Designing a nanobody against a ketosteroid isomerase-like protein

The target is a ketosteroid isomerase-like protein from Actinomycetes: MSATPATSATSFTVPFDPERPDLTADTDIQNEIFIQVFNSGDGELFNRLYLDDSISNFSGEPLTGAARLAFFKEFLASKPTLEARVTHSYVAGDVALIGVEYAIDSTGPDGEPVRLEGVCTDVLRKTEDGRWLMAIDRPVAATGLVADQ

The starting nanobody, numbered sequentially along its chain, is: QVQLQESGGGLVQAGGSLRLSCAASGGSLSRYAMAWFRQAPGKAREFAAGINAFGSITDYEDSVKGRFTISRDNAKNTMYLQMNSLKPEDTAVYYCAAGRPKGLGVYRSEDDYDYWGKGTQVTVSS

Predicted complex (target, then binder):
Amino acid sequence: MSATPATSATSFTVPFDPERPDLTADTDIQNEIFIQVFNSGDGELFNRLYLDDSISNFSGEPLTGAARLAFFKEFLASKPTLEARVTHSYVAGDVALIGVEYAIDSTGPDGEPVRLEGVCTDVLRKTEDGRWLMAIDRPVAATGLVADQ
Amino acid sequence: QVQLQESGGGLVQAGGSLRLSCAASGGSLSRYAMAWFRQAPGKAREFAAGINAFGSITDYEDSVKGRFTISRDNAKNTMYLQMNSLKPEDTAVYYCAAGRPKGLGVYRSEDDYDYWGKGTQVTVSS
Repeated sequence: MSATPATSATSFTVPFDPERPDLTADTDIQNEIFIQVFNSGDGELFNRLYLDDSISNFSGEPLTGAARLAFFKEFLASKPTLEARVTHSYVAGDVALIGVEYAIDSTGPDGEPVRLEGVCTDVLRKTEDGRWLMAIDRPVAATGLVADQ
Repeated sequence: QVQLQESGGGLVQAGGSLRLSCAASGGSLSRYAMAWFRQAPGKAREFAAGINAFGSITDYEDSVKGRFTISRDNAKNTMYLQMNSLKPEDTAVYYCAAGRPKGLGVYRSEDDYDYWGKGTQVTVSS
């Protein structure tokens, strides 16, 4: 078994192998791994939850490859906090489609809290070696549902 | 509706500094991505600097990088642009813009912004 995740995961509630992560098809485990890695602020580790050919729309633009990694590193370096709840899940063979309600909290440069909420559609794909990784994410901020009135 | 008002523009000699402010009324900026655009004489309006809703990511057009600093103060409902080492080519009308974020990054397109100020003139003389 991996000794490295146990050493690193003294800060992680749900253990996983950080060199070869597996989100699994179990949405409770999957969600907890995603949240705890997001909340670690480690953009390189977070990027390993994604397939090499995956597309992330977290920035509001479809990012791949090096641009995706660079965005994750820059954004997560500020240590934002994610809360997420799976609302629905469909698994068909090696593909999973997951609906998520999320909230992201951070502290602005003036020390004031900022919170953004929304829904995300996530697509995971099972690799040849049996690991589940993110293939596409598409968060949508809850505009019009959260009053700026 | 959020309403935006720029201030702090003026005439300055090359090498000087100005600080632009963008004050909001009619709503809080805390949930908006924000940016400064500028329009030089005879040119299209272009992105100069942007900041995401959290204030954690900033982005700059190449010609201003290292000289301009965008910031926001959500408690004062205000965004700023600190402009140092000004050059005559920085002469432009500067517009602040705010938009509901479609994600967590910074956006460079005018189409990503819903609310605009009326602009403030910055003139840099040699």

All structures and binding effects here are inferred by computation, not observed in experiments.

The first variant changes the binder's tyrosine 32 to phenylalanine and isoleucine 57 to leucine. Tyr32 has no stable target contact, while Ile57, in CDR2, rests on the target's Phe71, Glu74 and Phe75. Is predicted binding an improvement or a regression over the starting design? Neither; it is on par. Leu57 covers the same residues, suggesting that either greasy side chain suits this helix. Edits carry forward only when they improve the prediction, so the start remains the working design.

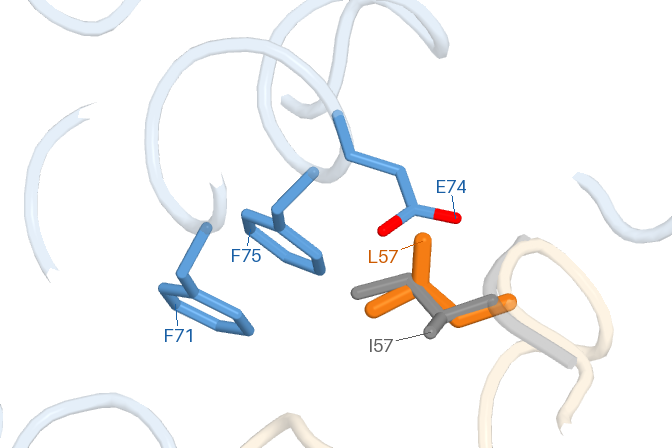
Isoleucine 57 to leucine beside target Phe71, Glu74 and Phe75, with the old side chain gray, the new one orange and target residues blue. In every panel, a dashed line is a polar contact in that particular model; the description keeps to bonds found in a majority of the models.

Next, binder arginine 31 goes to tyrosine and glycine 55 to valine. The originals graze the target's Leu116 and Pro109, respectively. Does predicted binding retain, exceed or fall short of the working design's level? It falls far short, and no reliable pose emerges. Valine may strain the CDR2 turn, though Tyr31 could also be responsible.

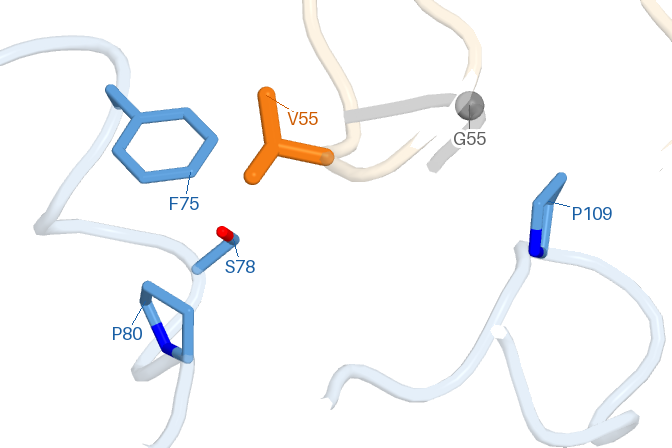
Glycine 55 to valine, overlaid on the earlier pose, near target Ser78 and Pro109.

In CDR1, glycine 27 goes to tyrosine and serine 30 to tryptophan. Gly27 makes no lasting contact, and Ser30 brushes the target's Val114. Is this variant predicted to bind less well than the working design? Yes, its predicted binding is much weaker, with no dependable placement on the target. The sparse original contacts do not explain this; the large rings may distort the loop.

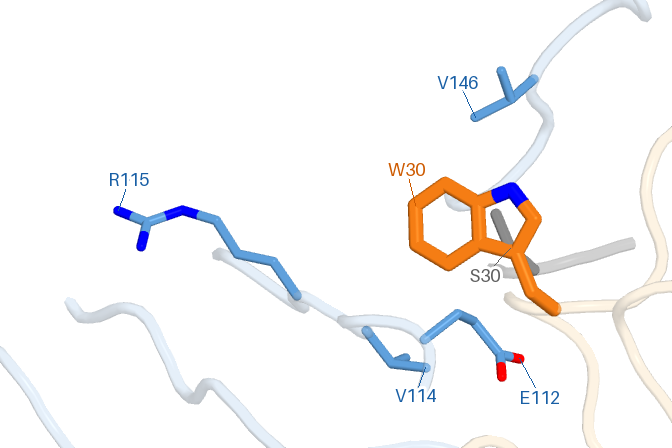
Serine 30 to tryptophan near target Glu112, Val114 and Arg115.

In CDR3, proline 101 goes to phenylalanine and glycine 105 to alanine. Pro101 skims the target's Ala141 and Thr143, and Gly105 forms a backbone hydrogen bond with target Ser59. Is modelled binding an improvement or a regression? A large regression, leaving the pose uncertain. Proline restricts a backbone and glycine permits unusual angles, so either edit could upset the loop's shape.

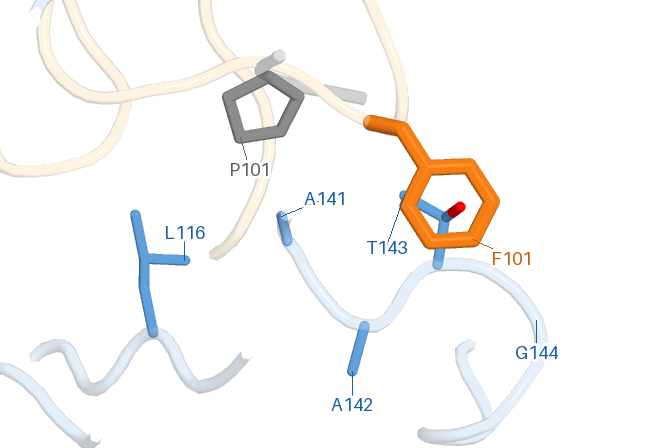
Proline 101 to phenylalanine, overlaid on the earlier pose, near target Ala141 and Thr143.

Another variant takes binder glycine 105 to serine and tyrosine 107 to asparagine. Both originals hydrogen-bond to the backbone of target Ser59. Is predicted binding retained, exceeded or reduced? It is greatly reduced, and the model settles on no convincing complex. Even a small side chain at 105 may hinder the close backbone approach, although losing the ring at 107 could contribute.

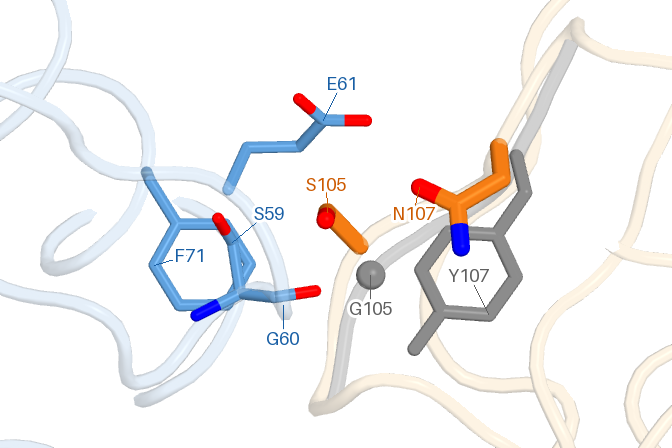
Glycine 105 to serine and tyrosine 107 to asparagine, overlaid on the earlier pose, near target Ser59 and Gly60.

Now binder arginine 31 goes to lysine and serine 56 to asparagine. Arg31 only grazes the target's Leu116, and Ser56 its Phe75 and Ser78. Would one anticipate a drop in predicted binding? No, better binding is expected, and this becomes the working design. Lys31 lies against target Leu116. Asn56 rests on target Phe75 and hydrogen-bonds to its backbone and to Ser78, while binder Tyr107 loses its hydrogen bond. The longer amide plausibly reaches partners at the helix end that serine misses, but neither edit is tested alone.

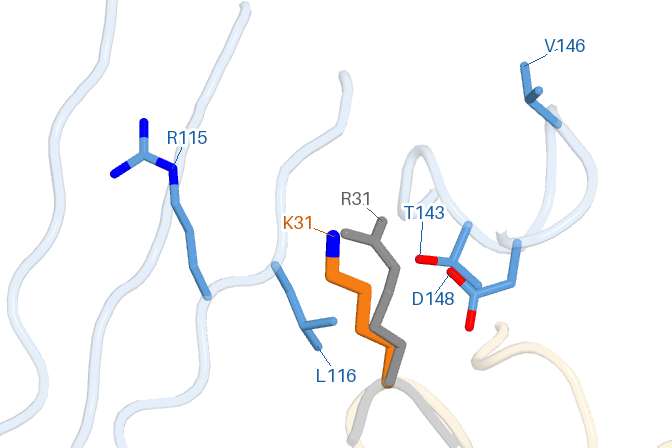
Arginine 31 to lysine near target Arg115, Leu116 and Asp148.

Binder serine 28 then goes to asparagine and tyrosine 107 to phenylalanine. Ser28 has no consistent contact, and Tyr107 lightly touches target Ser59, Gly60 and Glu61. Is this a predicted improvement or regression? Neither; it performs on par and is not kept. Asn28 finds no steady partner and Phe107 still skims target Ser59 and Gly60, so the tyrosine hydroxyl seems dispensable.

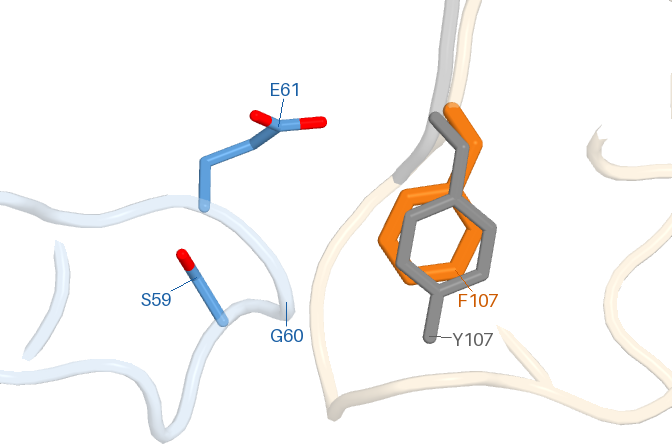
Tyrosine 107 to phenylalanine beside target Ser59, Gly60 and Glu61.

Consider binder tyrosine 32 to glycine with proline 101 to aspartate. Tyr32 brushes target Asp148, and Pro101 brushes target Leu116, Ala141, Thr143 and Gly144. Does computed binding match, exceed or fall short of the working design's? It falls well short. Gly32 has no stable contact, Asp101 grazes only target Gly144, and the pose shifts, breaking the framework's backbone hydrogen bonds to target Asp110. The ring and the proline may support the loops more than their light contacts suggest.

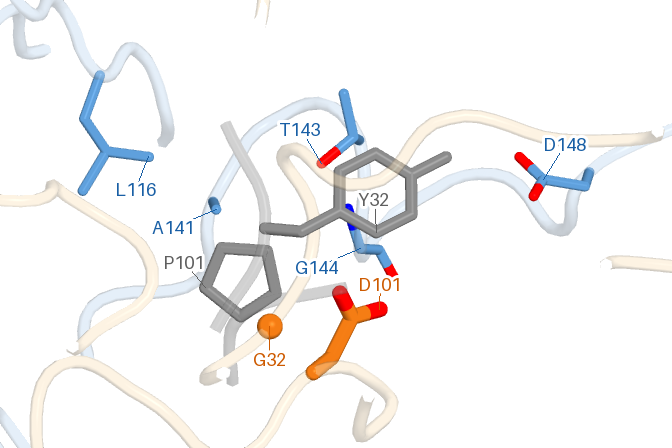
Proline 101 to aspartate and tyrosine 32 to glycine near target Leu116, Gly144 and Asp148.

Next come binder lysine 31 to arginine and isoleucine 57 to serine. Lys31 leans on the target's Leu116, and Ile57 on its Phe71, Glu74 and Phe75. Would one anticipate a decline in modelled binding? Yes, a large decline is predicted, with no trustworthy pose. Since the starting design accommodates Arg31, suspicion falls on the small, polar Ser57 facing two aromatic rings.

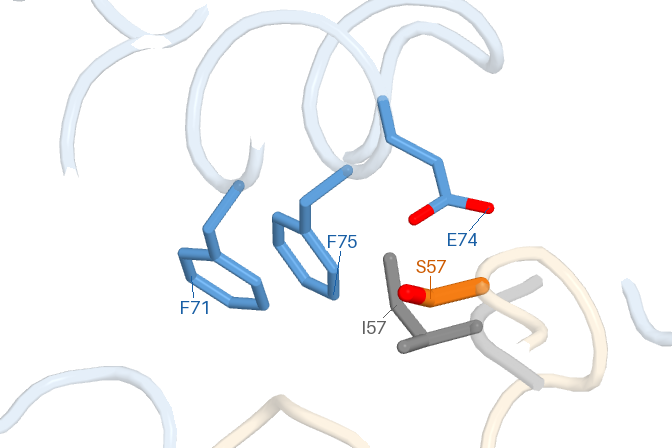
Isoleucine 57 to serine beside target Phe71, Glu74 and Phe75.

Back in CDR3, lysine 102 goes to threonine and glycine 103 to leucine. Lys102 lies on target Gly60 and forms a salt bridge with Glu61; Gly103 skims target Phe58 through Gly60. Does predicted binding improve or regress? It regresses sharply. Thr102 hydrogen-bonds instead to the backbone of target Ala141, Leu103 grazes target Leu116, and binder Leu104 loses its backbone bond to target Ser59. Losing the charge pair and adding bulk probably draw the loop out of position.

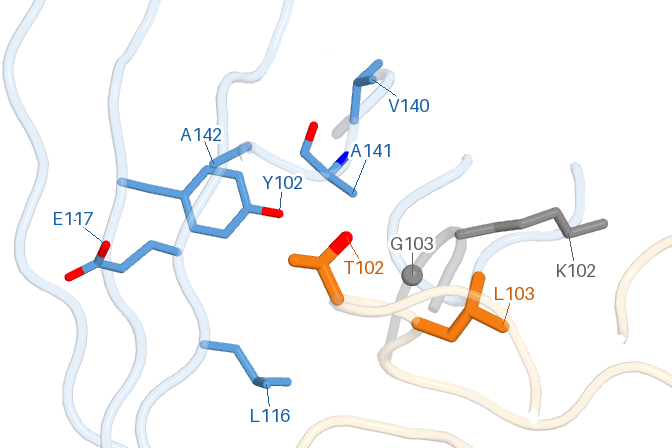
Lysine 102 to threonine and glycine 103 to leucine, with the old binder overlaid on the new pose, near target Leu116 and Ala141.

In CDR2, phenylalanine 54 goes to leucine and isoleucine 57 to serine. Phe54 sits among target Phe75, Ile104, Ser106, Val114 and Leu116, and Ile57 covers the target helix. Is modelled binding retained, exceeded or reduced? It is reduced. Leu54 keeps the same neighbours, but Ser57 only just reaches target Glu74 and Phe75, and the framework bonds to target Asp110 disappear. Thinner hydrophobic packing is the likely cost.

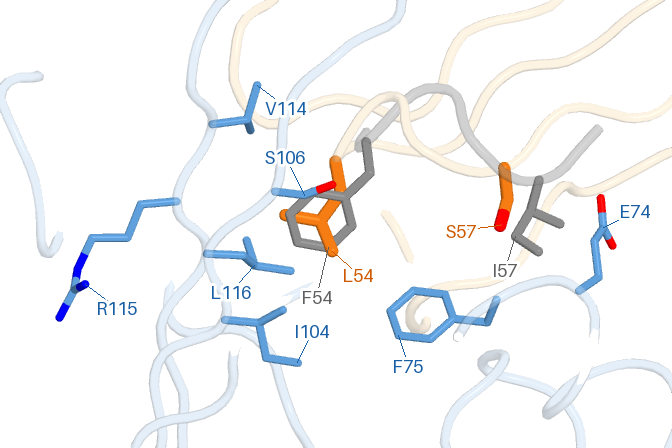
Phenylalanine 54 to leucine and isoleucine 57 to serine near target Phe75, Ile104 and Val114.

The next variant changes binder asparagine 56 to histidine and glycine 103 to glutamate. Asn56 hydrogen-bonds to target Phe75 and Ser78, while Gly103 skims target Phe58 through Gly60. Is it expected to bind less well than the working design? Yes, its computed binding is much weaker, and no credible pose is found. Histidine may not reproduce the amide's geometry, and glutamate may crowd the loop or repel target Glu61.

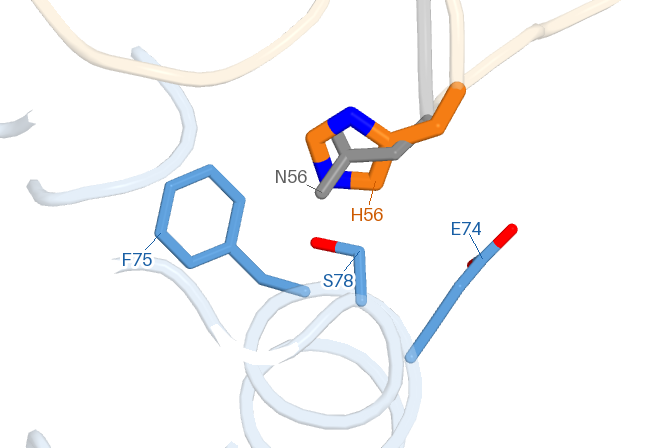
Asparagine 56 to histidine near target Glu74, Phe75 and Ser78.

Take binder alanine 53 to leucine with isoleucine 57 to valine. Ala53 scarcely reaches the target's Val114 and Leu116; Ile57 rests on its Phe71, Glu74 and Phe75. Is predicted binding an improvement or a regression? An improvement, making this the working design. Leu53 meets target Val114, and Val57 keeps the helix contacts. Binder Thr58 gains a backbone hydrogen bond to target Glu74, and binder Leu104 reaches target Leu116. Together, the larger and smaller side chains may seat CDR2 more snugly.

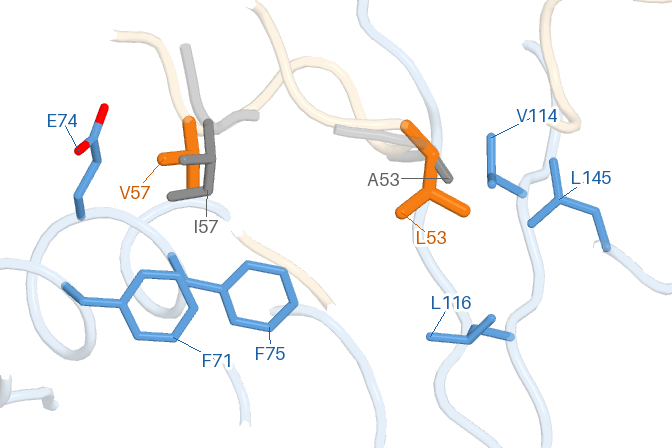
Isoleucine 57 to valine and alanine 53 to leucine near target Phe71, Phe75 and Val114.

In CDR3, leucine 104 goes to phenylalanine and tyrosine 107 to phenylalanine. Leu104 nestles against target Phe58, Phe75 and Leu116, with backbone bonds to Phe58 and Ser59; Tyr107 again hydrogen-bonds to target Ser59. Does computed binding retain, exceed or fall short of the working design's level? It exceeds it, and both edits carry forward. Phe104 keeps those contacts and adds target Tyr102 and Ile104, while Phe107 lies on target Gly60, although binder Leu53 and Phe54 give up some packing. Since Phe107 appeared in a neutral variant earlier, a better-filled aromatic pocket at 104 is the likelier explanation.

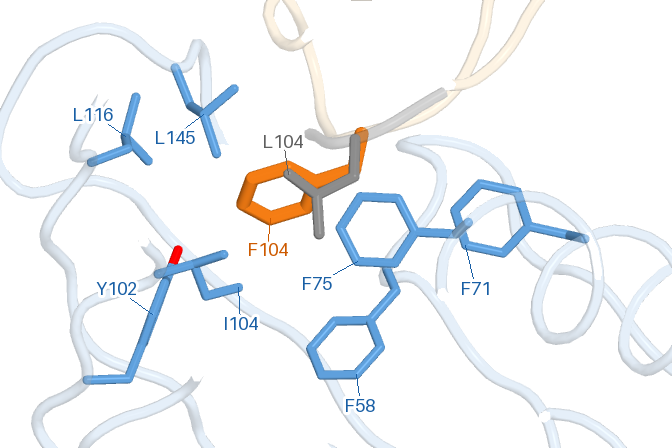
Leucine 104 to phenylalanine among target Phe58, Phe75, Tyr102 and Ile104.

Now binder glycine 103 goes to asparagine and phenylalanine 104 to valine. Gly103 brushes target Phe58 through Gly60 and Leu145, and Phe104 occupies the aromatic pocket. Would one anticipate a drop in predicted binding? Yes, a steep decline is predicted, without a reliable pose. Valine is probably too short for the pocket, and every replacement of Gly103 has accompanied a large predicted loss.

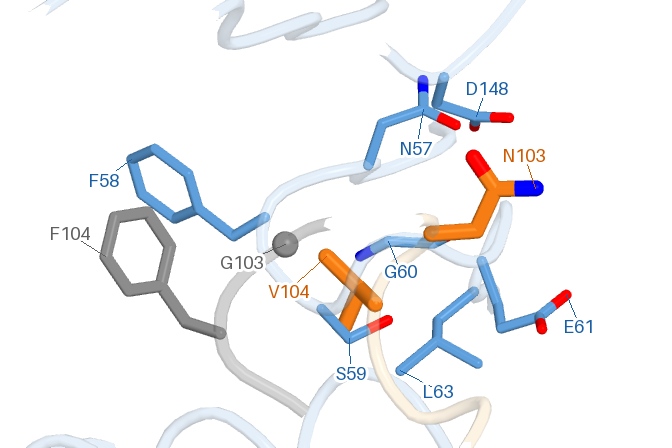
Phenylalanine 104 to valine and glycine 103 to asparagine, overlaid on the earlier pose, near target Phe58 and Ser59.

Another variant takes binder phenylalanine 54 to alanine and asparagine 56 to isoleucine. Phe54 contacts target Phe75, Ile104, Ser106 and Val114; Asn56 hydrogen-bonds at the helix end. Does modelled binding improve or regress? It regresses badly. Ala54 retains only target Ser106, and Ile56 rests on target Ser78 and Gly108 without the hydrogen bonds. Lost hydrophobic cover and lost polar pairing probably both contribute.

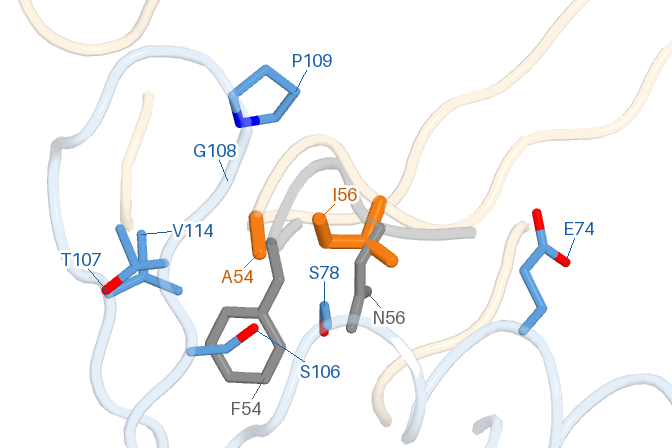
Asparagine 56 to isoleucine and phenylalanine 54 to alanine near target Ser78, Ser106 and Gly108.

Binder phenylalanine 54 next goes to leucine and valine 57 to serine. Phe54 spans target Phe75, Ile104, Ser106 and Val114, and Val57 covers target Phe71, Glu74 and Phe75. Is predicted binding retained, exceeded or reduced? It is greatly reduced. Leu54 holds only target Phe75 and Ser106, Ser57 hardly meets the helix, and binder Thr58 loses its bond to target Glu74. The drop exceeds this pair's earlier one, perhaps because leucine now covers less of the patch.

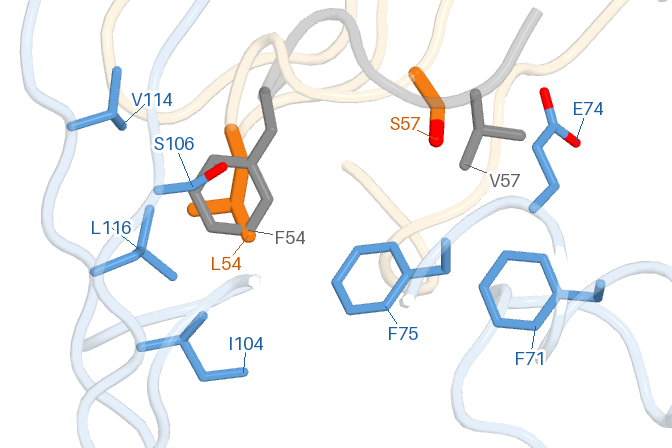
Phenylalanine 54 to leucine and valine 57 to serine near target Phe71, Phe75 and Ser106.

Consider binder asparagine 56 to histidine with glycine 105 to asparagine. Asn56 hydrogen-bonds to target Phe75 and Ser78, and Gly105 to the backbone of target Ser59. Is this variant expected to bind less well than the working design? Yes, its predicted binding is far weaker, with the binder's placement unresolved. Both polar anchors may be disturbed, and their separate effects cannot be told apart.

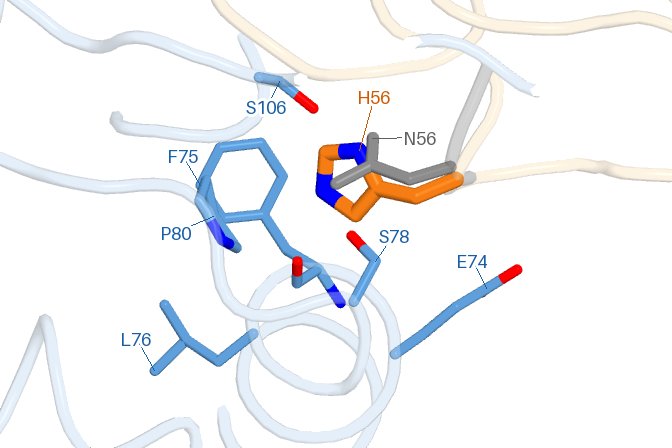
Asparagine 56 to histidine, overlaid on the earlier pose, near target Phe75 and Ser78.

The best design overall carries Lys31, Leu53, Asn56, Val57, Phe104 and Phe107. It has a confidently modelled interface and is predicted to bind far better than the start: QVQLQESGGGLVQAGGSLRLSCAASGGSLSKYAMAWFRQAPGKAREFAAGINLFGNVTDYEDSVKGRFTISRDNAKNTMYLQMNSLKPEDTAVYYCAAGRPKGFGVFRSEDDYDYWGKGTQVTVSS

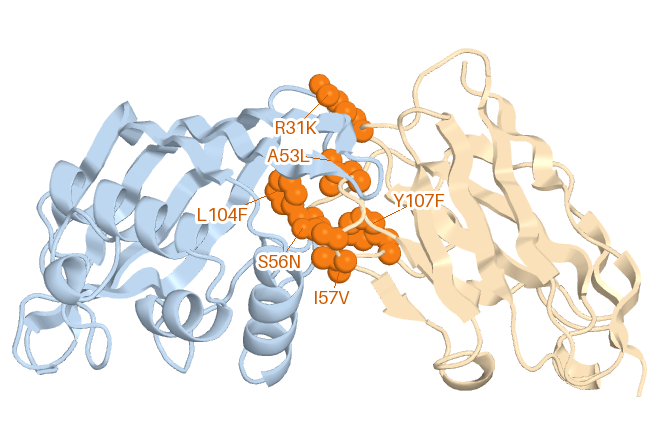
The final complex, with the target pale blue, the binder pale orange and side chains that differ from the start as orange spheres.

The predictions favor a binder that surrounds target Phe75 with hydrophobic side chains. That means phenylalanine at binder 104 for the pocket lined by target Phe58, Tyr102, Ile104 and Leu116, phenylalanine at 54 reaching target Val114, and leucine beside it at 53. At binder 57, valine, isoleucine or leucine suits the target helix.

Around this core, they favor asparagine at binder 56 for the target's Phe75 backbone and Ser78, lysine at 102 for target Glu61, and an aromatic ring at 107. Backbone hydrogen bonds complete the interface, joining binder 104 and 105 to the target's Phe58–Ser59 loop, binder 58 to target Glu74, and binder 74 and 75 to target Asp110.

They disfavor serine at binder 57, smaller residues at 54 or 104, histidine or isoleucine at 56, and replacing Pro101, Gly103 or Gly105. Bulky additions at binder 27, 30, 31 and 55 are also suspect. Because every edit comes paired with another, each preference remains an inference.